Q: The target is the MmcQ protein from an unclassified Variovorax, with this sequence: MSLKTAVMKSVKARYRTQPDHPWAKFPKYAVFRQKDSGKWYALFMTVQRTKLGLAGEGGVDVVNVKSRPEIVGSLRMKAGILPAYHMNKEHWVSALLDTTVPGKLVLELISDSFELTWGT

The starting minibinder reads: QNFPIDDDEMTWYFNLMKDRGFDIGMDALRARMPSLTEEDVALLKAAHDKGLEAFEELVRRLQ

This is the structural model for those sequences.
């Protein structure tokens, strides 16, 4: 089971929700939304490594999560946590799902994003 | 300046369009909000519900 699959399974179970797959052109992309507001709190993508500034060819799974702007800089000092791909880099980070980031930390980041997007 | 869809969603769409060669961002859309046609606004709302194709059409019209 890939880290992406394990993380998504945990998110589905914890929040009793299913992700949206809104883009037919990107069938593997998935968005988890707050139930009442529809705000995104986790966006799963497969991104070409070169677009993330990474060595090697091919794609890597990532998840974008919202973070407090005062900690975004320190989060990006951790291996596998990058400036957000395609989202506001002051408020979001991208976490690699290639096991560079421990799965426990990925789930904590998603939990923090869920709380930050609740009621906003 | 209120968009019909969330700012985080809008940002993601604009950055995807930039990768595809369109040169319009969030600030440019905000500047054009007073001059958007009813069709432009409908496309922006449709991007929330129908995703990328509606947003691509909107961006093409704003270029």
């Amino acid at each position: 089971m890939s880290l992406k699959t394990a993380v998504m399974k945990s998110v589905k179970a914890r929040y009793r929700t299913q992700p949206d797959h809104p883009w037919a052109k990107f069938p593997k992309y998935a968005v988890f939304r707050q139930k009442d507001s529809g705000k995104w709190y986790a966006l799963f993508m497969t991104v070409q490594r070169t677009k993330l500034g990474l060595a090697g060819e091919g794609g890597v799974d990532v998840v974008n999560v919202k973070s407090r702007p005062e900690i975004v800089g320190s989060l990006r000092m951790k291996a596998g946590i990058l400036p957000a791909y395609h989202m506001n880099k002051e408020h979001w980070v991208s976490a690699l799902l290639d096991t560079t980031v421990p799965g426990k930390l990925v789930l904590e980041l998603i939990s923090d994003s869920f709380e930050l997007t609740w009621g906003t | 300046q209120n968009f019909p869809i969330d700012d985080d969603e809008m940002t993601w769409y604009f950055n995807l369009m930039k990768d595809r060669g369109f040169d319009i961002g969030m600030d440019a859309l905000r500047a054009r909000m007073p001059s958007l046609t009813e069709e432009d606004v409908a496309l922006l709302k449709a991007a929330h519900d129908k995703g990328l194709e509606a947003f691509e059409e909107l961006v093409r019209r704003l270029q």

A: Every structure here is computed, and every verdict on binding comes from a prediction about the interface rather than a measurement.

Q: The first candidate is Gly51Ala, in a binder loop where the glycine just grazes the target's Trp23. What happens?

A: Predicted binding is weaker, and the candidate has no reliable placement on the target. The loop may need a backbone shape that glycine allows, or lack room for a methyl group. The starting design remains the parent on which substitutions are made.

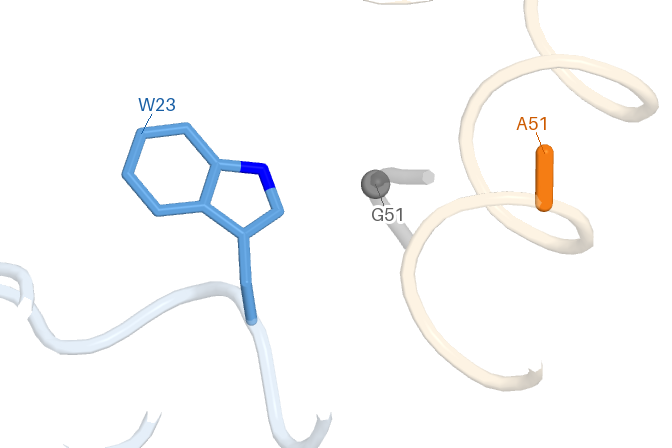
Gly51Ala is laid onto the parent's pose near Trp23, with the old side chain gray, the new one orange and the target blue. Only one of the repeated predictions is pictured each time, with dashes for its possible hydrogen bonds; the description keeps to bonds found in a majority of the models.

Q: Next door, in the binder's fourth helix, Leu52 rests against the target's Trp23 and Phe26. What does Leu52Phe do?

A: Predicted binding is about the same, so leucine stays. The phenylalanine lies against the target's Lys25 instead, apparently trading one set of contacts for another of similar worth.

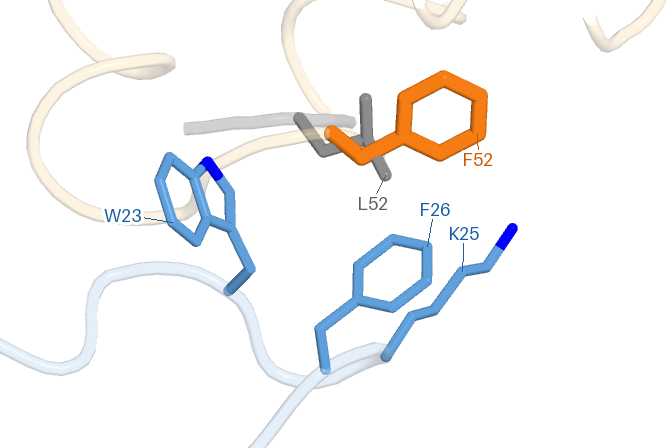
Leu52Phe is shown with the target's Trp23, Lys25 and Phe26.

Q: Trp12, in the binder's first helix, nestles among the target's Trp23, Tyr29, Trp40, Leu43, Met45, His86 and Met87, with a backbone hydrogen bond to His86. How does Trp12Leu fare?

A: It leaves predicted binding essentially unchanged and is not kept. Leucine still reaches the target's Trp23, Trp40, Leu43 and His86. The binder's Tyr13 loses its hydrogen bond to Trp23, and its Leu16 loses touch with His86. A smaller hydrophobic side chain may fill enough of the pocket, though the contacts do not explain why the losses cost so little.

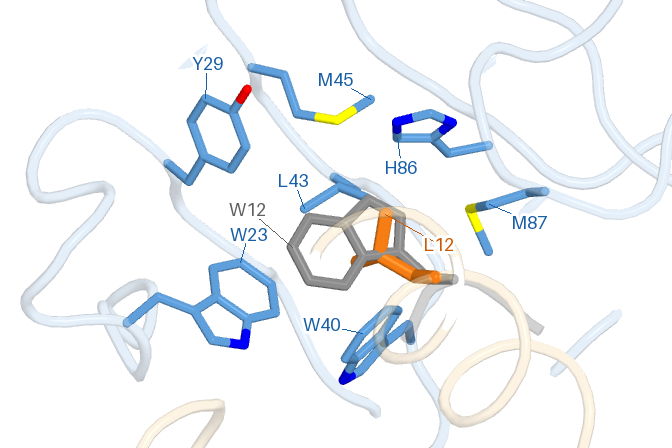
Trp12Leu appears among the target's Trp23, Tyr29, Trp40, Leu43, Met45, His86 and Met87.

Q: In the same helix, Glu9 forms a salt bridge with the target's Arg33 and leans on its Trp40. What about Glu9Leu?

A: This is predicted to impair binding, and glutamate stays. No dependable arrangement of the complex emerges. Leucine cannot pair with the arginine's positive charge, which probably removes an anchor.

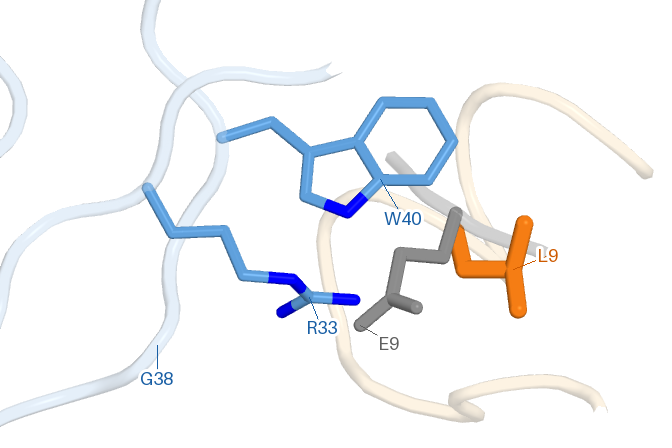
Glu9Leu is shown with the target's Arg33, Gly38 and Trp40.

Q: Asp27, in the binder's second helix, makes no lasting contact with the target. What follows from Asp27Ser?

A: Predicted binding is stronger, and this candidate becomes the parent. Serine makes no lasting contact either, so the contacts do not explain the gain.

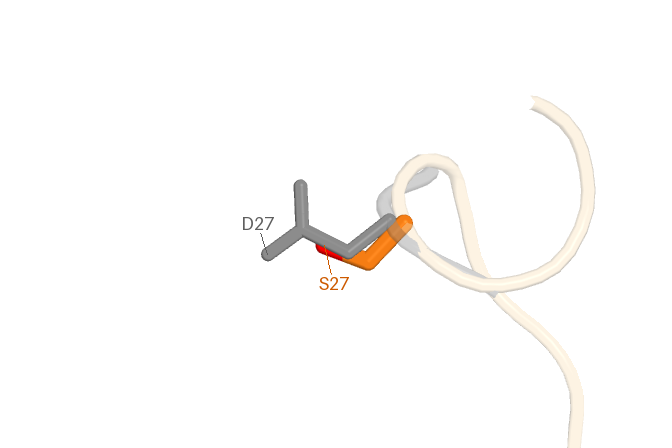
Asp27Ser is shown with no target residue close enough to draw.

Q: Arg20 sits in a binder loop, its positive charge close to that of the target's Lys25. How does Arg20Pro do?

A: It is predicted to improve binding greatly, and the parent now carries both Ser27 and Pro20. The proline only brushes the target's Lys51. Elsewhere, the binder's Phe3 settles against the target's Asp36, Ser37 and Gly38, while its Asp19 loses a hydrogen bond to His86. Relief of charge repulsion is a likely reason, and proline's rigid ring may also steady the loop.

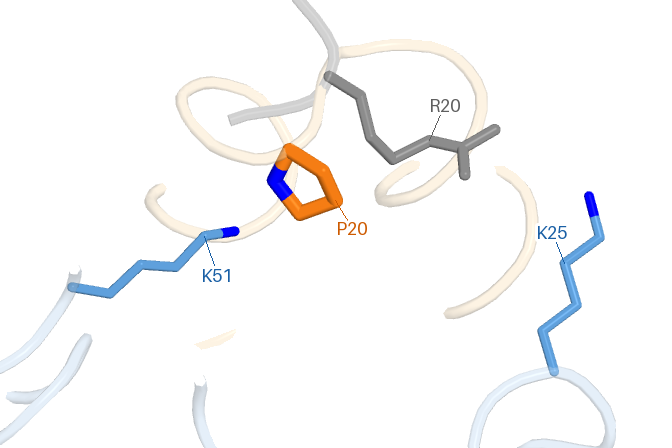
Arg20Pro appears with the target's Lys25 and Lys51.

Q: In this parent, Glu9 still pairs with the target's Arg33 and touches Trp40. What is the result of Glu9Arg?

A: Predicted binding is much weaker, so the parent stands. The arginine keeps the Trp40 contact and hydrogen-bonds to the backbone of the target's Gly38, but it brings a positive charge close to Arg33. The binder's Phe3 leaves the target's Asp36–Gly38 loop, and its Arg32 meets the target's Pro22. Turning attraction into repulsion probably outweighs the new contacts.

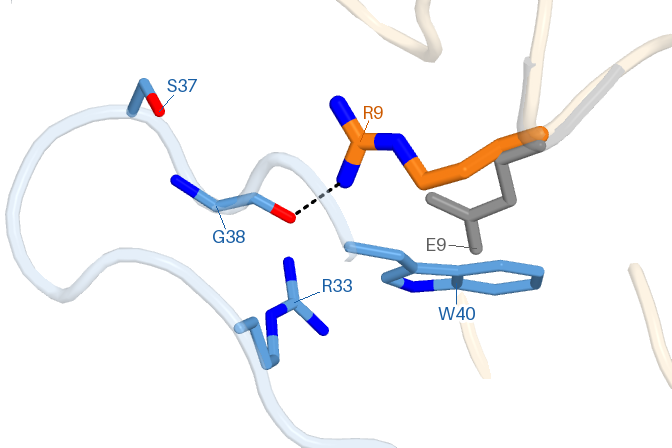
Glu9Arg is shown with the target's Arg33, Ser37, Gly38 and Trp40.

Q: And Pro20Lys, replacing the binder proline that lightly touches the target's Lys51?

A: That is predicted to impair binding severely, and proline is retained. The lysine finds no stable partner. The binder's Asp19 gains hydrogen bonds to the target's Tyr85 and His86, but Phe3 loses its hold on the Asp36–Gly38 loop. Lysine and arginine are both positive and both lack proline's backbone constraint, so charge, loop shape or both could explain why they trail it.

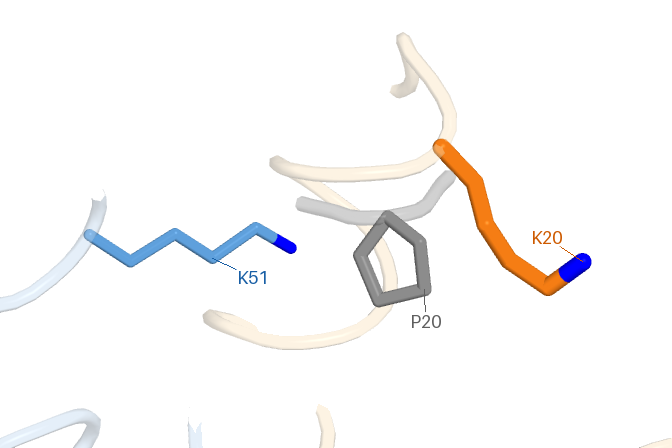
Pro20Lys appears beside the target's Lys51.

Q: Glu9Gly removes the binder side chain that meets the target's Arg33 and Trp40. Where does that lead?

A: To far weaker predicted binding, so it is dropped. The binder's position on the target becomes uncertain. Glycine offers neither charge nor side-chain surface, and it may also loosen the helix.

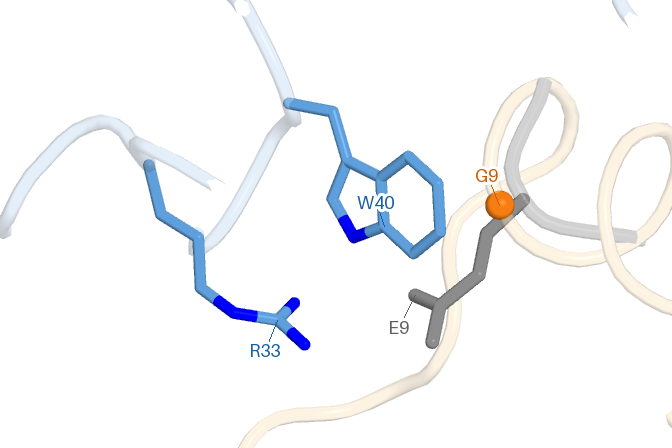
Glu9Gly is shown with the target's Arg33 and Trp40.

Q: Glu9Phe puts an aromatic ring in place of that glutamate, by the target's Arg33 and Trp40. What comes of it?

A: Predicted binding is again much weaker, and the parent is unchanged. A ring can in principle stack with arginine or tryptophan, but no trustworthy complex is modelled here. Bulk seems unable to stand in for the salt bridge.

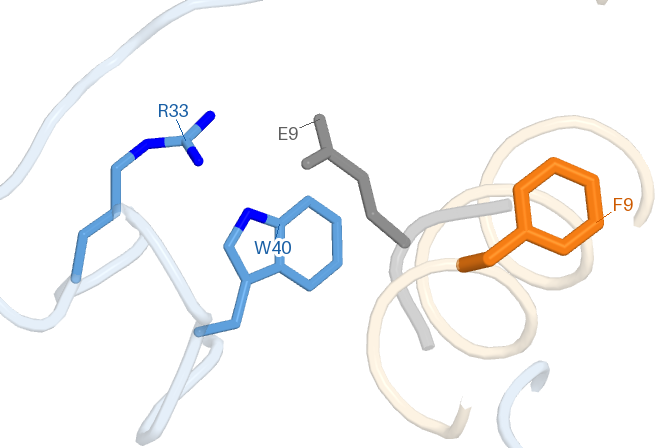
Glu9Phe is laid onto the parent's pose by the target's Arg33 and Trp40.

Q: What does Glu9Leu do at the same Arg33 and Trp40 contact, now that the parent has Ser27 and Pro20?

A: It is predicted to impair binding heavily and is set aside. As before, the binder has no reliable placement, which suggests that the gains elsewhere do not relieve its dependence on Glu9.

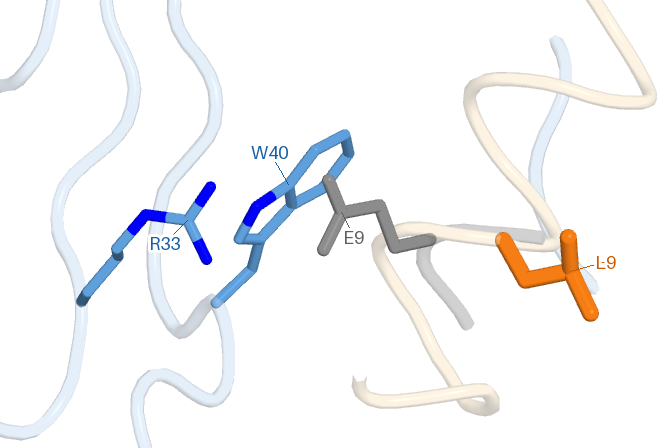
Glu9Leu is laid onto the parent's pose near the target's Arg33 and Trp40.

Q: Phe3, in the binder's opening loop, lies along the target's Asp36, Ser37 and Gly38. How does Phe3Ser compare?

A: Predicted binding holds about level, and phenylalanine stays. Serine only skims the target's Arg33, Ser37 and Gly38. The ring's contacts therefore seem to contribute little, and probably do not account for the benefit of Pro20.

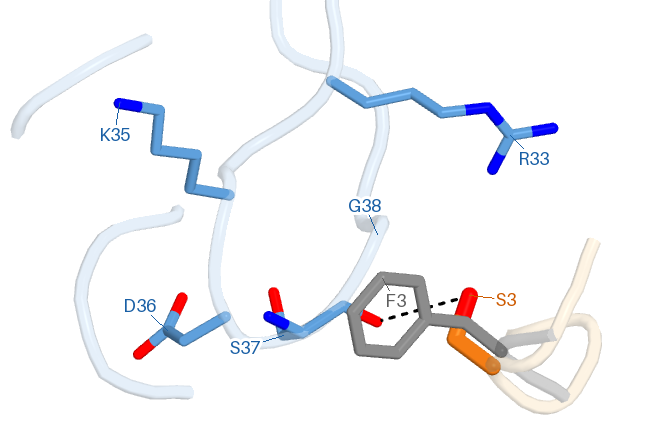
Phe3Ser appears with the target's Arg33, Lys35, Asp36, Ser37 and Gly38.

Q: Glu9Asn gives the binder a neutral, polar side chain where glutamate meets the target's Arg33 and Trp40. What is the prediction?

A: Predicted binding is far weaker, so Glu9 remains. Asparagine makes no persistent contact, and the binder's Tyr13 loses both its hydrogen bond and its packing with the target's Trp23. A short, uncharged amide apparently cannot hold this part of the helix in place.

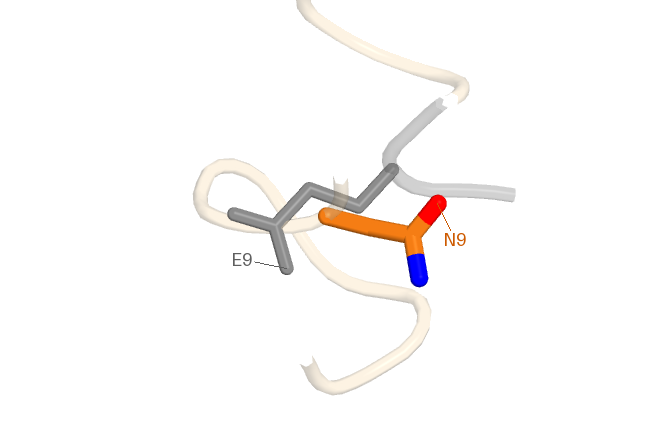
Glu9Asn is shown with the old binder laid onto the new pose and no target residue close enough to draw.

Q: What about Phe3Asn, where the binder's ring meets the target's Asp36–Gly38 loop?

A: There is no real change in predicted binding, and the parent stays. Asparagine rests against the target's Ser37 and Gly38, so a small polar group seems to serve as well as the ring.

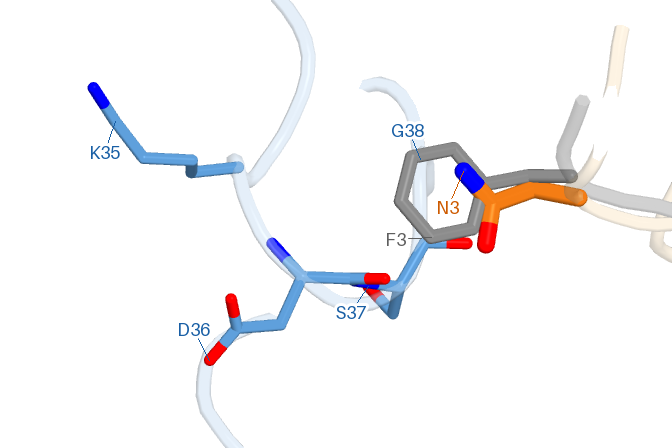
Phe3Asn is shown with the target's Lys35, Asp36, Ser37 and Gly38.

Q: And Phe3His, against that same target loop?

A: Predicted binding is much the same, so it is not adopted. Histidine touches the target's Ser37 and Gly38 and hydrogen-bonds to the backbone of Asp36 and Ser37. Those bonds may merely replace ones the loop would make with water.

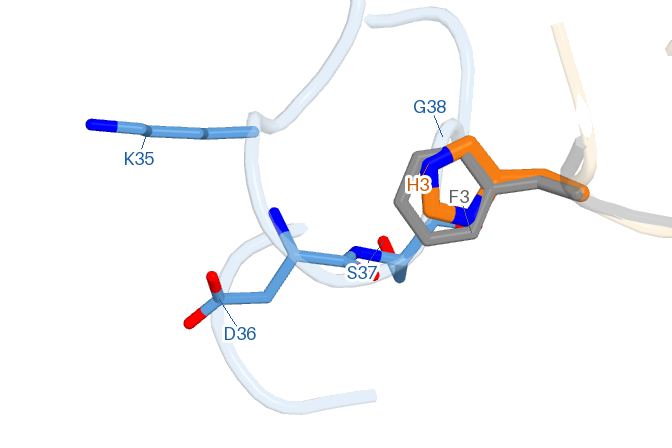
Phe3His appears with the target's Lys35, Asp36, Ser37 and Gly38.

Q: Met33, in a binder loop, has no regular contact with the target. What does Met33Ile bring?

A: It is predicted neither to improve nor to impair binding appreciably, and methionine stays. Isoleucine also makes no regular contact, consistent with a tolerated hydrophobic swap outside the interface.

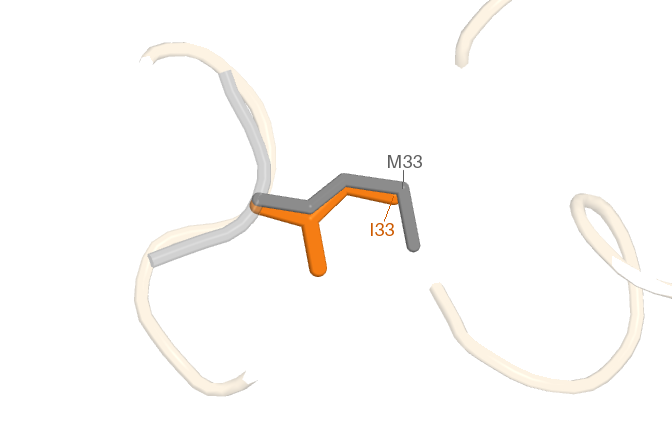
Met33Ile is shown with no target residue near enough to draw.

Q: How does Glu9Lys fare, replacing the binder glutamate beside the target's Arg33 and Trp40?

A: Much weaker binding is predicted, and the parent is kept. Like arginine, lysine touches Trp40 and hydrogen-bonds to the target's Gly38 backbone while placing a positive charge near Arg33. The binder's Pro20 gains contact with the target's Phe26, but its Asp6 loses a salt bridge to Lys39. Repulsion in place of ion pairing is again the likely cause.

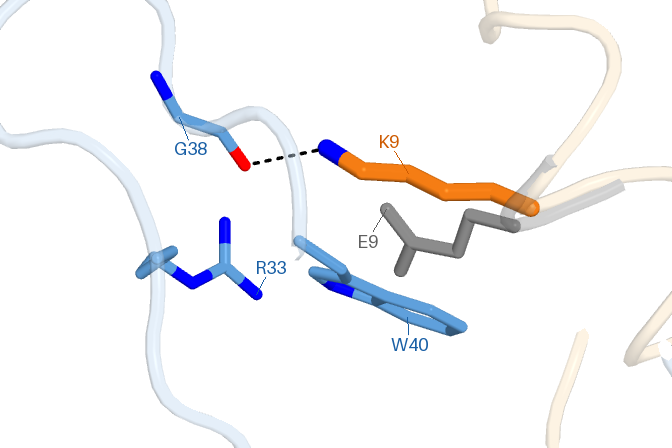
Glu9Lys appears with the target's Arg33, Gly38 and Trp40.

Q: Glu9Asp keeps the negative charge facing the target's Arg33 and shortens the side chain lying on Trp40. What happens?

A: It is predicted to impair binding sharply and is not taken up. Aspartate still touches Trp40, but the salt bridge is gone. Being one carbon shorter, it probably cannot reach Arg33 properly, so length appears to matter along with charge.

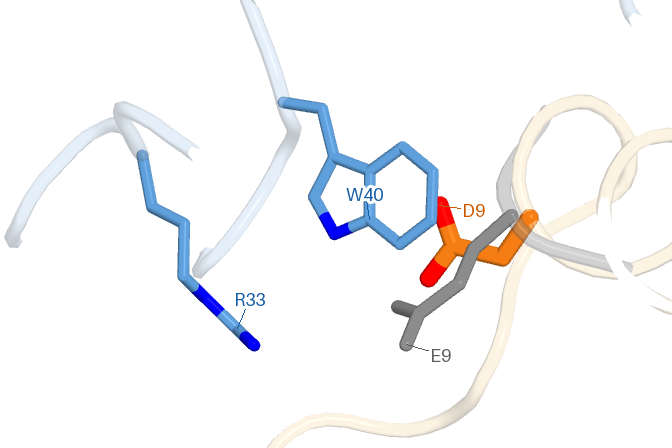
Glu9Asp is shown with the target's Arg33 and Trp40.

Q: Which design is best overall?

A: The one carrying Asp27Ser and Arg20Pro. Its predicted binding is far stronger than the starting design's, and its interface is modelled with confidence. Its sequence is: QNFPIDDDEMTWYFNLMKDPGFDIGMSALRARMPSLTEEDVALLKAAHDKGLEAFEELVRRLQ

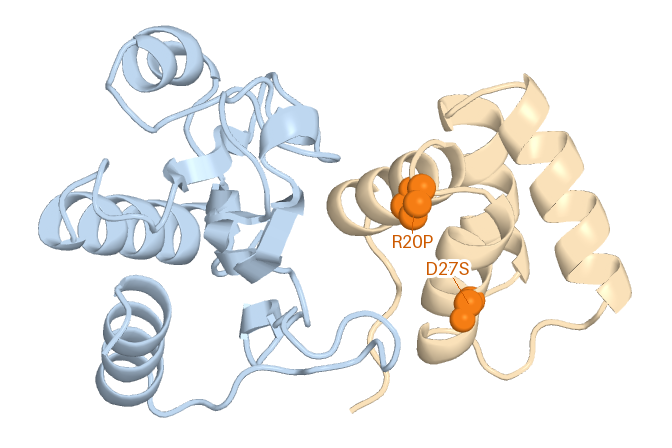
The whole final complex shows the target in pale blue and the binder in pale orange, with the side chains that differ from the start as orange spheres.

Q: What does this target want from a binder?

A: The predictions favor acidic side chains facing its positive residues. The clearest case is binder Glu9, with the charge and reach to pair with the target's Arg33 while lying on Trp40. The binder's Asp6, Asp8 and Asp19 pair with the target's Lys39, Lys66 and Lys51 respectively, though their worth is untested.

The modelled interface also has a hydrophobic center. Binder position 12 fills the pocket lined by the target's Trp23, Trp40, Leu43 and His86, with leucine doing about as well as tryptophan in the starting design. Around it, the binder's Tyr13 meets the target's Trp23, Asn15 meets His86, and Leu16 meets Phe26 and His86.

In the binder's loops, the predictions favor proline at 20 and glycine over alanine at 51, while position 3 accepts small, polar or aromatic side chains. Serine is preferred to aspartate at 27, for no evident reason. The things to avoid are a positive side chain at 20, near the target's Lys25 and Lys51, and any replacement of Glu9, even by aspartate.